Side-chain swaps in a minibinder against a Myxococcota DUF4288 protein

The target is a DUF4288 domain-containing protein from Myxococcota, represented by this sequence: MSMEYWFKARLEFADKAAIKAARKELAEEGYQDHEDNLLCESELKWSGTVLEVDARGSMPYSCFEISSDVLRLYAQHATGGEALAINIEDGCGERHLAGGEEEELADEEVDALRKEYGWQEPG

The starting design is a 63-residue minibinder: SRRLRRIIRFLRRAGRSFRKRMERFFRKLARSGRLGRVTPEEILRQAREIFEDLMEAFRKYMR

This is the structural model for those sequences.
């Protein structure tokens, strides 16, 4: 069963070695070539050592969870910024802070993001 | 351990998704005037469908 989602991120890295470390961990954890990782390189916008992601659409929940962990691992190696993994359809999500902390998005924050996304509750 | 942390992370996020999906189910019933007529069997069927979806995701998440 697919659900609507939004990945919204801006992560700053100290240098390219930090980015390589993130990619190495993604490979070691089995995410790099995971069939459910739908946050592919074409969705990742790099400007030097800054990663930006603005990907939205519909995907199975398993793909959402795997892709959210990809963002978490990038955030673990970042020195600034955050990555949001937003389950638009269910109305919840996570904030992955640079350095690796994870926070649940508050309901009012998700409501604002749903409005920005253009979410309309099915009838 | 790393594996334990992954399991706990998934369960926390999936549990919240389960709760939100059930809340949506009941809100739809209330809006359509059907909340007073819903049967335990209908509730359990909805919960089972959500649980099976999340369990499929869990299996893939654990590889």
């Amino acid at each position: 069963m697919s659900m609507e989602y939004w990945f919204k991120a801006r992560l700053e890295f100290a240098d390219k070695a930090a980015i390589k470390a993130a990619r190495k961990e993604l490979a070691e954890e089995g995410y790099q070539d995971h069939e459910d990782n739908l946050l592919c390189e074409s969705e990742l916008k790099w400007s030097g050592t800054v990663l930006e992601v603005d990907a939205r659409g519909s995907m199975p929940y398993s793909c959402f969870e795997i892709s959210s962990d990809v963002l978490r691992l990038y955030a673990q190696h970042a020195t600034g910024g955050e990555a949001l993994a937003i389950n638009i359809e269910d109305g919840c999500g996570e904030r992955h802070l640079a350095g690796g902390e994870e926070e649940e998005l508050a309901d009012e924050e998700v409501d604002a993001l749903r409005k920005e996304y253009g979410w309309q509750e099915p009838g | 351990s790393r594996r334990l942390r992954r399991i706990i992370r998934f369960l926390r996020r999936a549990g919240r998704s389960f709760r939100k999906r059930m809340e949506r189910f009941f809100r739809k019933l209330a809006r359509s005037g059907r909340l007073g007529r819903v049967t335990p069997e209908e509730i359990l069927r909805q919960a089972r469908e959500i649980f099976e979806d999340l369990m499929e995701a869990f299996r893939k998440y654990m590889r």

The site spans helices, strands and loops of the target and is rich in acidic residues, including Glu65, Asp69, Asp90, Glu94, Glu102, Glu104 and Asp107. Target Tyr61 offers an aromatic surface, and Arg72 a positive charge. The binder lays its arginine-rich first helix across the acids, while its second helix meets the target between Tyr61 and Asp69. The binder also has a Tyr61 of its own.

All structures and binding effects here are computed predictions, with no experimental measurement behind them. Each trial applies swaps to the best binder so far, called the parent, and is compared with it.

1. With R6K, A14G and K60F, predicted binding is improved. On the first helix, Lys6 brushes target Tyr31, Ile66 and Asp69, where arginine grazed Glu29 and Tyr31. Gly14 only skims target Tyr61, to which alanine made a backbone hydrogen bond. On the second helix, Phe60 trades lysine's packing against target Ser62 for light contact with Asp36 and Ser62. These contacts do not explain the gain. All three swaps are carried forward.

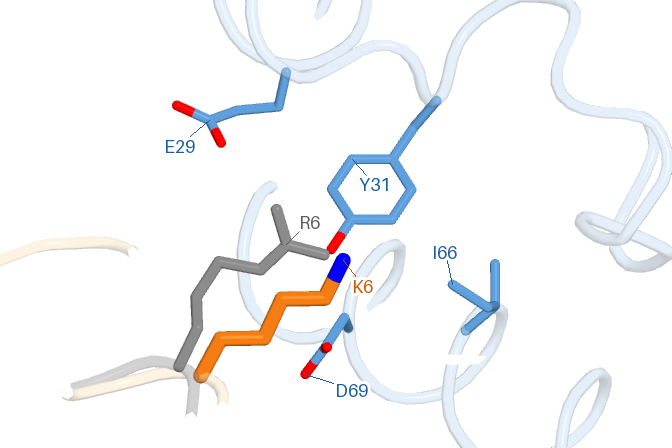
R6K, with the old side chain in gray, the new in orange, and target Glu29, Tyr31, Ile66 and Asp69 in blue. Each close-up shows one of several predicted models, with close polar atoms joined by dashes; the text follows the consensus of the predictions, so the two can differ.

2. R9M, K20Q and D53H give a much poorer predicted binder, which cannot be placed reliably on the target. In the parent, Arg9 and Lys20 form salt bridges with target Asp69 and Asp107, respectively, while Asp53 hardly reaches the target. Losing two charge pairs is a plausible cause.

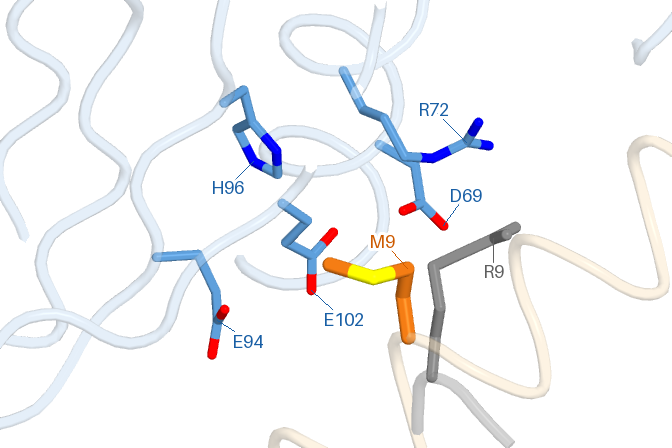
R9M, overlaid on the parent's pose, near target Asp69, Arg72 and Glu102.

3. After R13Q, K20M and A57N, the modelled interaction gets far weaker, and no dependable arrangement emerges. Binder Arg13 normally pairs with target Glu65, Asp69 and Glu102, a cluster whose charge glutamine cannot offset. Removing the Lys20 charge may add to the cost, as may putting polar asparagine where Ala57 fits against target Tyr61 and Ser62.

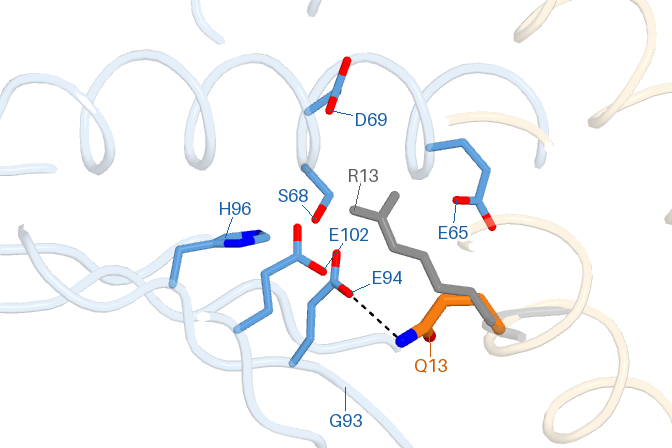
R13Q among target Glu65, Asp69, Glu94 and Glu102.

4. The combination of R12A, G14N and R21S is predicted to weaken binding greatly. The binder's placement becomes uncertain. The swaps remove the arginines that pair with target Glu102 and Asp90, and asparagine at position 14 could crowd target Tyr61.

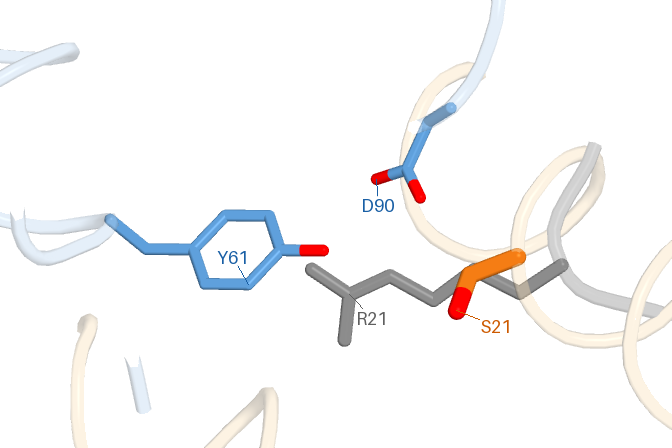
R21S beside target Tyr61 and Asp90.

5. Predicted binding is reduced by R9G and R63K. Neither new residue keeps a lasting contact, so the salt bridges from Arg9 to target Asp69 and from terminal Arg63 to target Glu35 disappear. Glycine may also loosen the helix. A new bridge between binder Lys6 and target Glu29 apparently does not compensate.

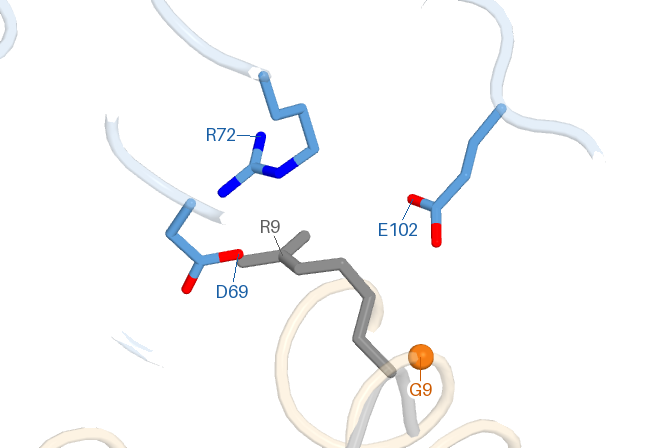
R9G near target Asp69, Arg72 and Glu102.

6. The design carrying S17V and K28Q is predicted to bind more tightly. Val17 gives up serine's hydrogen bond to target Asp90 but still rests against target Tyr61, whose ring may prefer a nonpolar neighbour. Gln28 loses lysine's faint contact with target Pro122. Binder Arg13 gains a salt bridge to target Glu94 and a hydrogen bond to the Glu65 backbone, and the binder's Gly14 backbone bonds to target Tyr61, although binder Arg12 loses its bridge. Valine seems the likelier contributor, but is not tested alone. Both swaps join the parent.

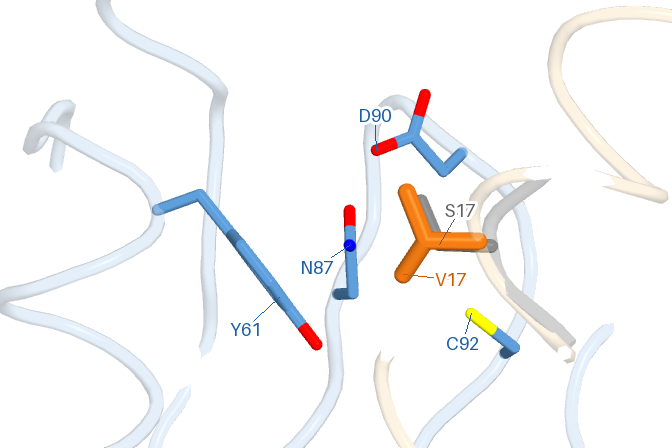
S17V with target Tyr61, Asn87, Asp90 and Cys92.

7. R2V, R9K and Y61F sharply reduce predicted binding. Val2 cannot keep arginine's salt bridge to target Glu29, whereas Lys9 still pairs with target Asp69. Binder Phe61 stays against target Glu65 but lacks the hydroxyl for a hydrogen bond to Asp69. Binder Arg13 also lets go of that aspartate, suggesting that a shared polar network is disrupted.

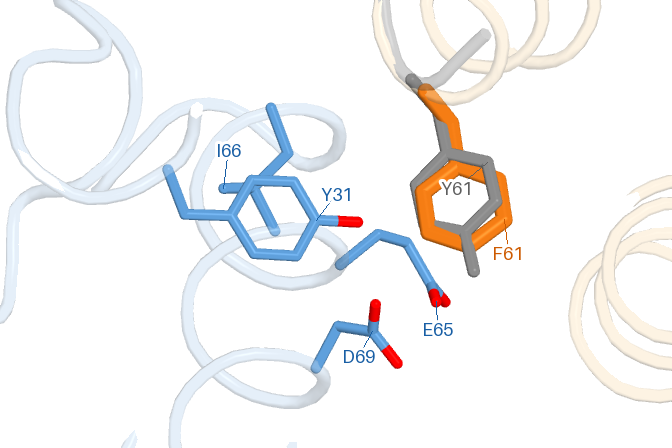
Binder Y61F near target Tyr31, Glu65, Ile66 and Asp69.

8. With R9A and F60W, the design is predicted to bind far more weakly. Ala9 loses the bridge to target Asp69, though binder Arg5 takes up that pairing. Trp60 sits more firmly against target Ser62 than phenylalanine does, but binder Tyr61 loses its hydrogen bond to target Asp69, and binder Phe10 leaves target Tyr61. The larger ring may shift the fit.

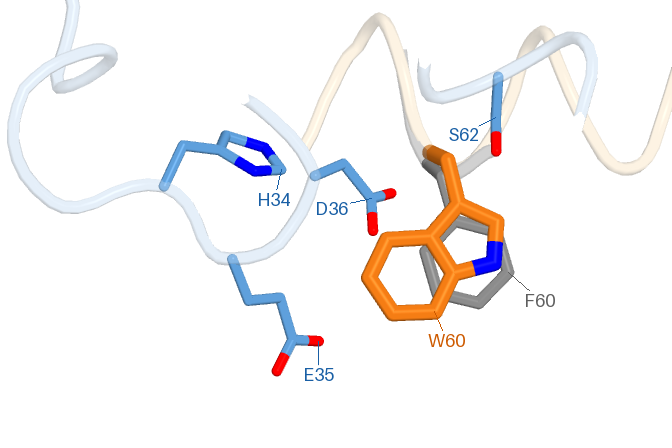
F60W beside target His34, Glu35, Asp36 and Ser62.

9. R16Y and A57T make the modelled interaction much weaker. Binder Arg16 hydrogen-bonds to the target's Gly93 backbone and lies against Glu104; tyrosine instead contacts Cys92 and bonds to Asp107. Thr57 keeps target Ser62 but exchanges Tyr61 for Glu65. Binder Arg13 loses its backbone-mediated hydrogen bonds, so the new contacts may come at the expense of the central ones.

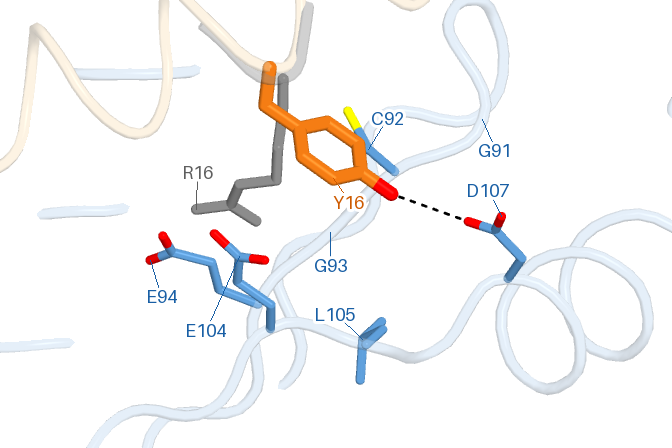
R16Y near target Cys92, Gly93, Glu104 and Asp107.

10. Pairing F10V with R16Q yields a poorer predicted binder. Val10 only grazes target Glu65, probably being too short to replace phenylalanine against target Tyr61. Gln16 settles on target Cys92 without arginine's bond to Gly93, and binder Arg13 loses its bridge to target Glu94.

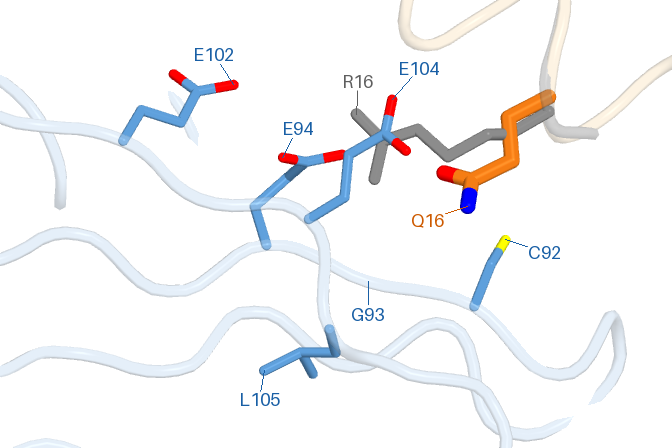
R16Q near target Cys92, Gly93, Glu94 and Glu104.

11. R16F and V17R are predicted to weaken binding substantially. Phe16 covers target Cys92 and Glu104, but its ring cannot donate the bond to Gly93. Arg17 leaves target Tyr61 for Phe64 and salt bridges with Glu65 and Glu94. Those acids already partner Arg13 in the parent, so the added charge may compete with an existing network.

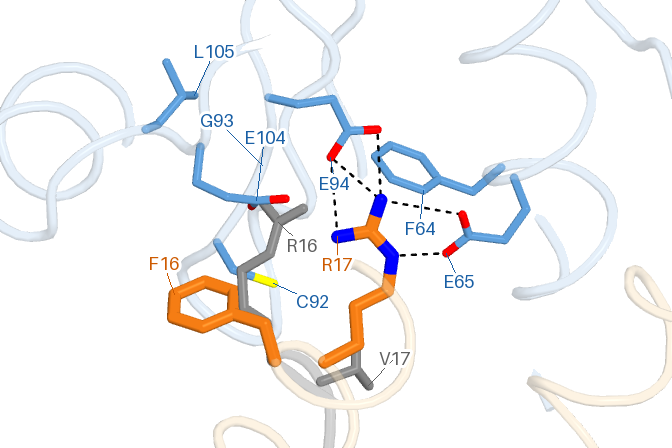
V17R and R16F with target Phe64, Glu65, Cys92, Glu94 and Glu104.

12. Predicted binding is greatly reduced with R16M, K20N and R24M. Met16 lies against target Cys92 and Glu104 without bonding to Gly93. Asn20 replaces the bridge to target Asp107 with hydrogen bonds to the Asp90 and Gly91 backbone. Met24 gives up both the bond to target Glu89 and the bridge to Asp90. Removing three positive charges probably suits this acidic surface poorly.

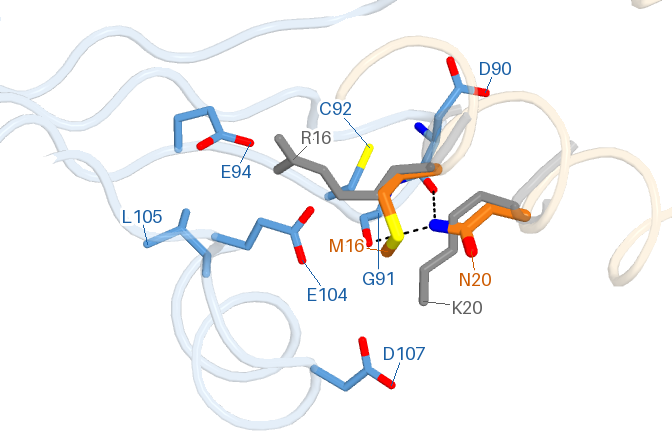
K20N and R16M near target Asp90, Gly91, Cys92, Glu104 and Asp107.

13. R13Y, R21Q and R24Q produce a far poorer predicted binder. Tyr13 retains only packing against target Glu65 from arginine's extensive network. Gln21 hydrogen-bonds to target Tyr61 and Gln24 makes no lasting contact, so both bridges to target Asp90 vanish. Neutral polar groups appear to be inadequate substitutes for these charges.

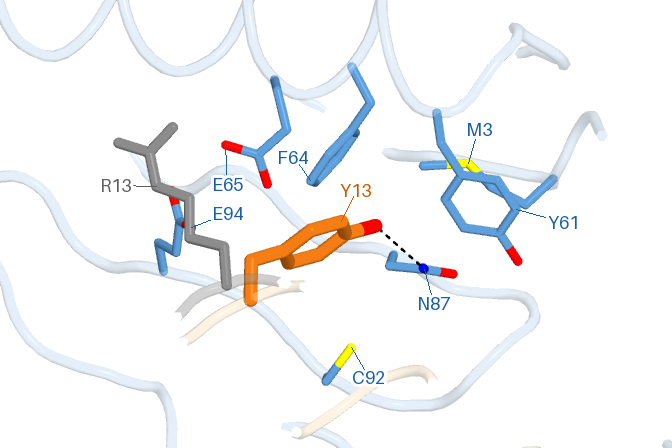
R13Y among target Tyr61, Phe64, Glu65 and Glu94.

14. Under R16W and R21F, the modelled interaction gets much weaker. Trp16 rests on target Cys92 and Glu104, and Phe21 on target Met1, Tyr61 and Asp90. The arginines' bond to Gly93 and bridge to Asp90 are gone, as is the pairing of binder Arg9 with target Asp69. Broader packing seemingly cannot repay these polar losses.

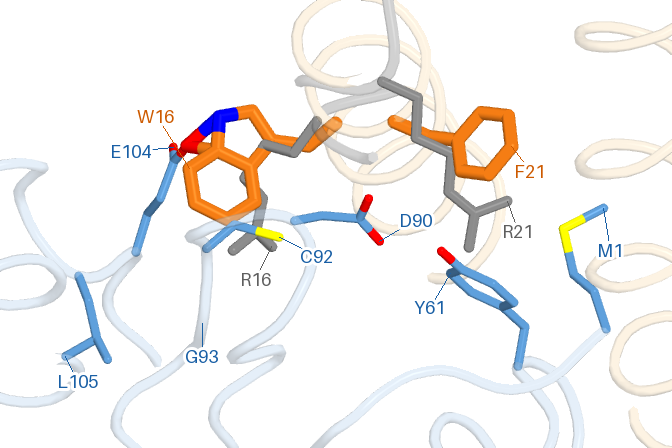
W16 and F21, from the swaps R16W and R21F, with target Met1, Tyr61, Asp90, Cys92 and Glu104.

15. The R16Y, V17H and R21W variant is predicted to bind much more weakly. Tyr16 bonds to the target backbone at Leu105 instead of Gly93. His17 leaves target Tyr61 and hydrogen-bonds to Asn87 and Glu94, while Trp21 meets target Asp90 without a complementary charge. Binder Arg9 and Phe10 also lose contacts, suggesting that the rings displace the helix.

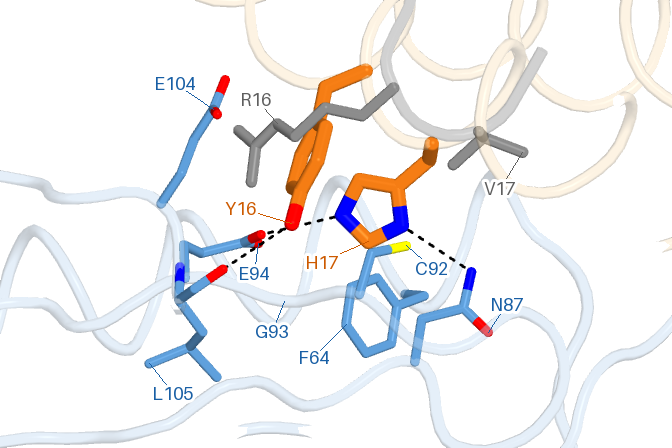
V17H and R16Y near target Asn87, Cys92, Glu94 and Leu105.

16. R9D, R21L and L54F reduce predicted binding severely, leaving no trustworthy model of the complex. Asp9 would put a negative charge where arginine pairs with target Asp69, and Leu21 cannot form the bridge to target Asp90. The effect of enlarging binder Leu54, which lies against target Tyr61, cannot be separated from these changes.

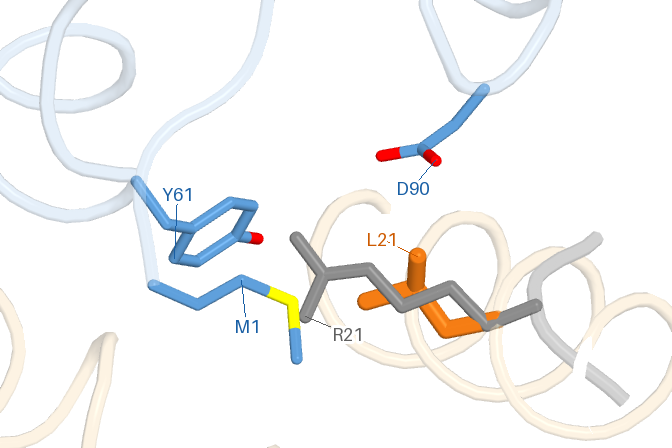
R21L beside target Met1, Tyr61 and Asp90.

The best design overall comes from trial 6 and carries R6K, A14G, S17V, K28Q and K60F. It is a much better predicted binder than the starting design, with a confidently modelled interface. Its sequence is: SRRLRKIIRFLRRGGRVFRKRMERFFRQLARSGRLGRVTPEEILRQAREIFEDLMEAFRFYMR

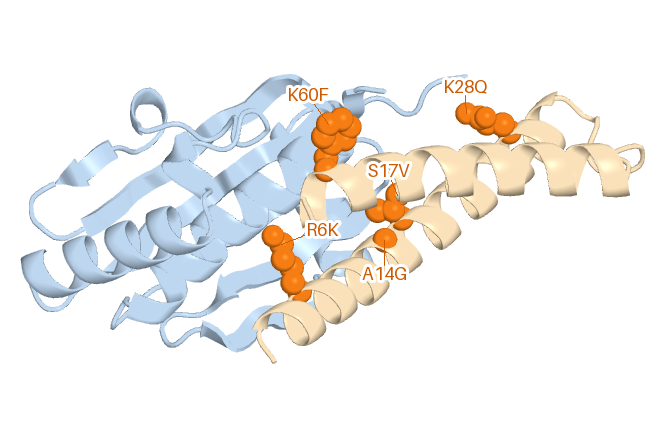
The final complex, with the target in pale blue, the binder in pale orange and the side chains that differ from the start as orange spheres.

Against this target, the predictions favor long, positively charged side chains along the binder's first helix. Arg13 is central, reaching target Glu65, Asp69, Glu94 and Glu102. Around it, Arg9 pairs with target Asp69, Arg16 bonds to the target's Gly93 backbone, Lys20 pairs with target Asp107, and Arg21 and Arg24 share target Asp90. They also favor a close, largely nonpolar fit around target Tyr61, made from the binder's aromatic Phe10, small Gly14 and Ala57, and aliphatic Val17 and Leu54. The binder's own Tyr61 supplies a hydroxyl to target Asp69.

The predictions disfavor neutralizing or reversing those positive charges, replacing them with aromatic rings, and placing large polar residues at binder position 17, even when new contacts form. Because every trial combines swaps, this overall pattern is better supported than the role of any single residue.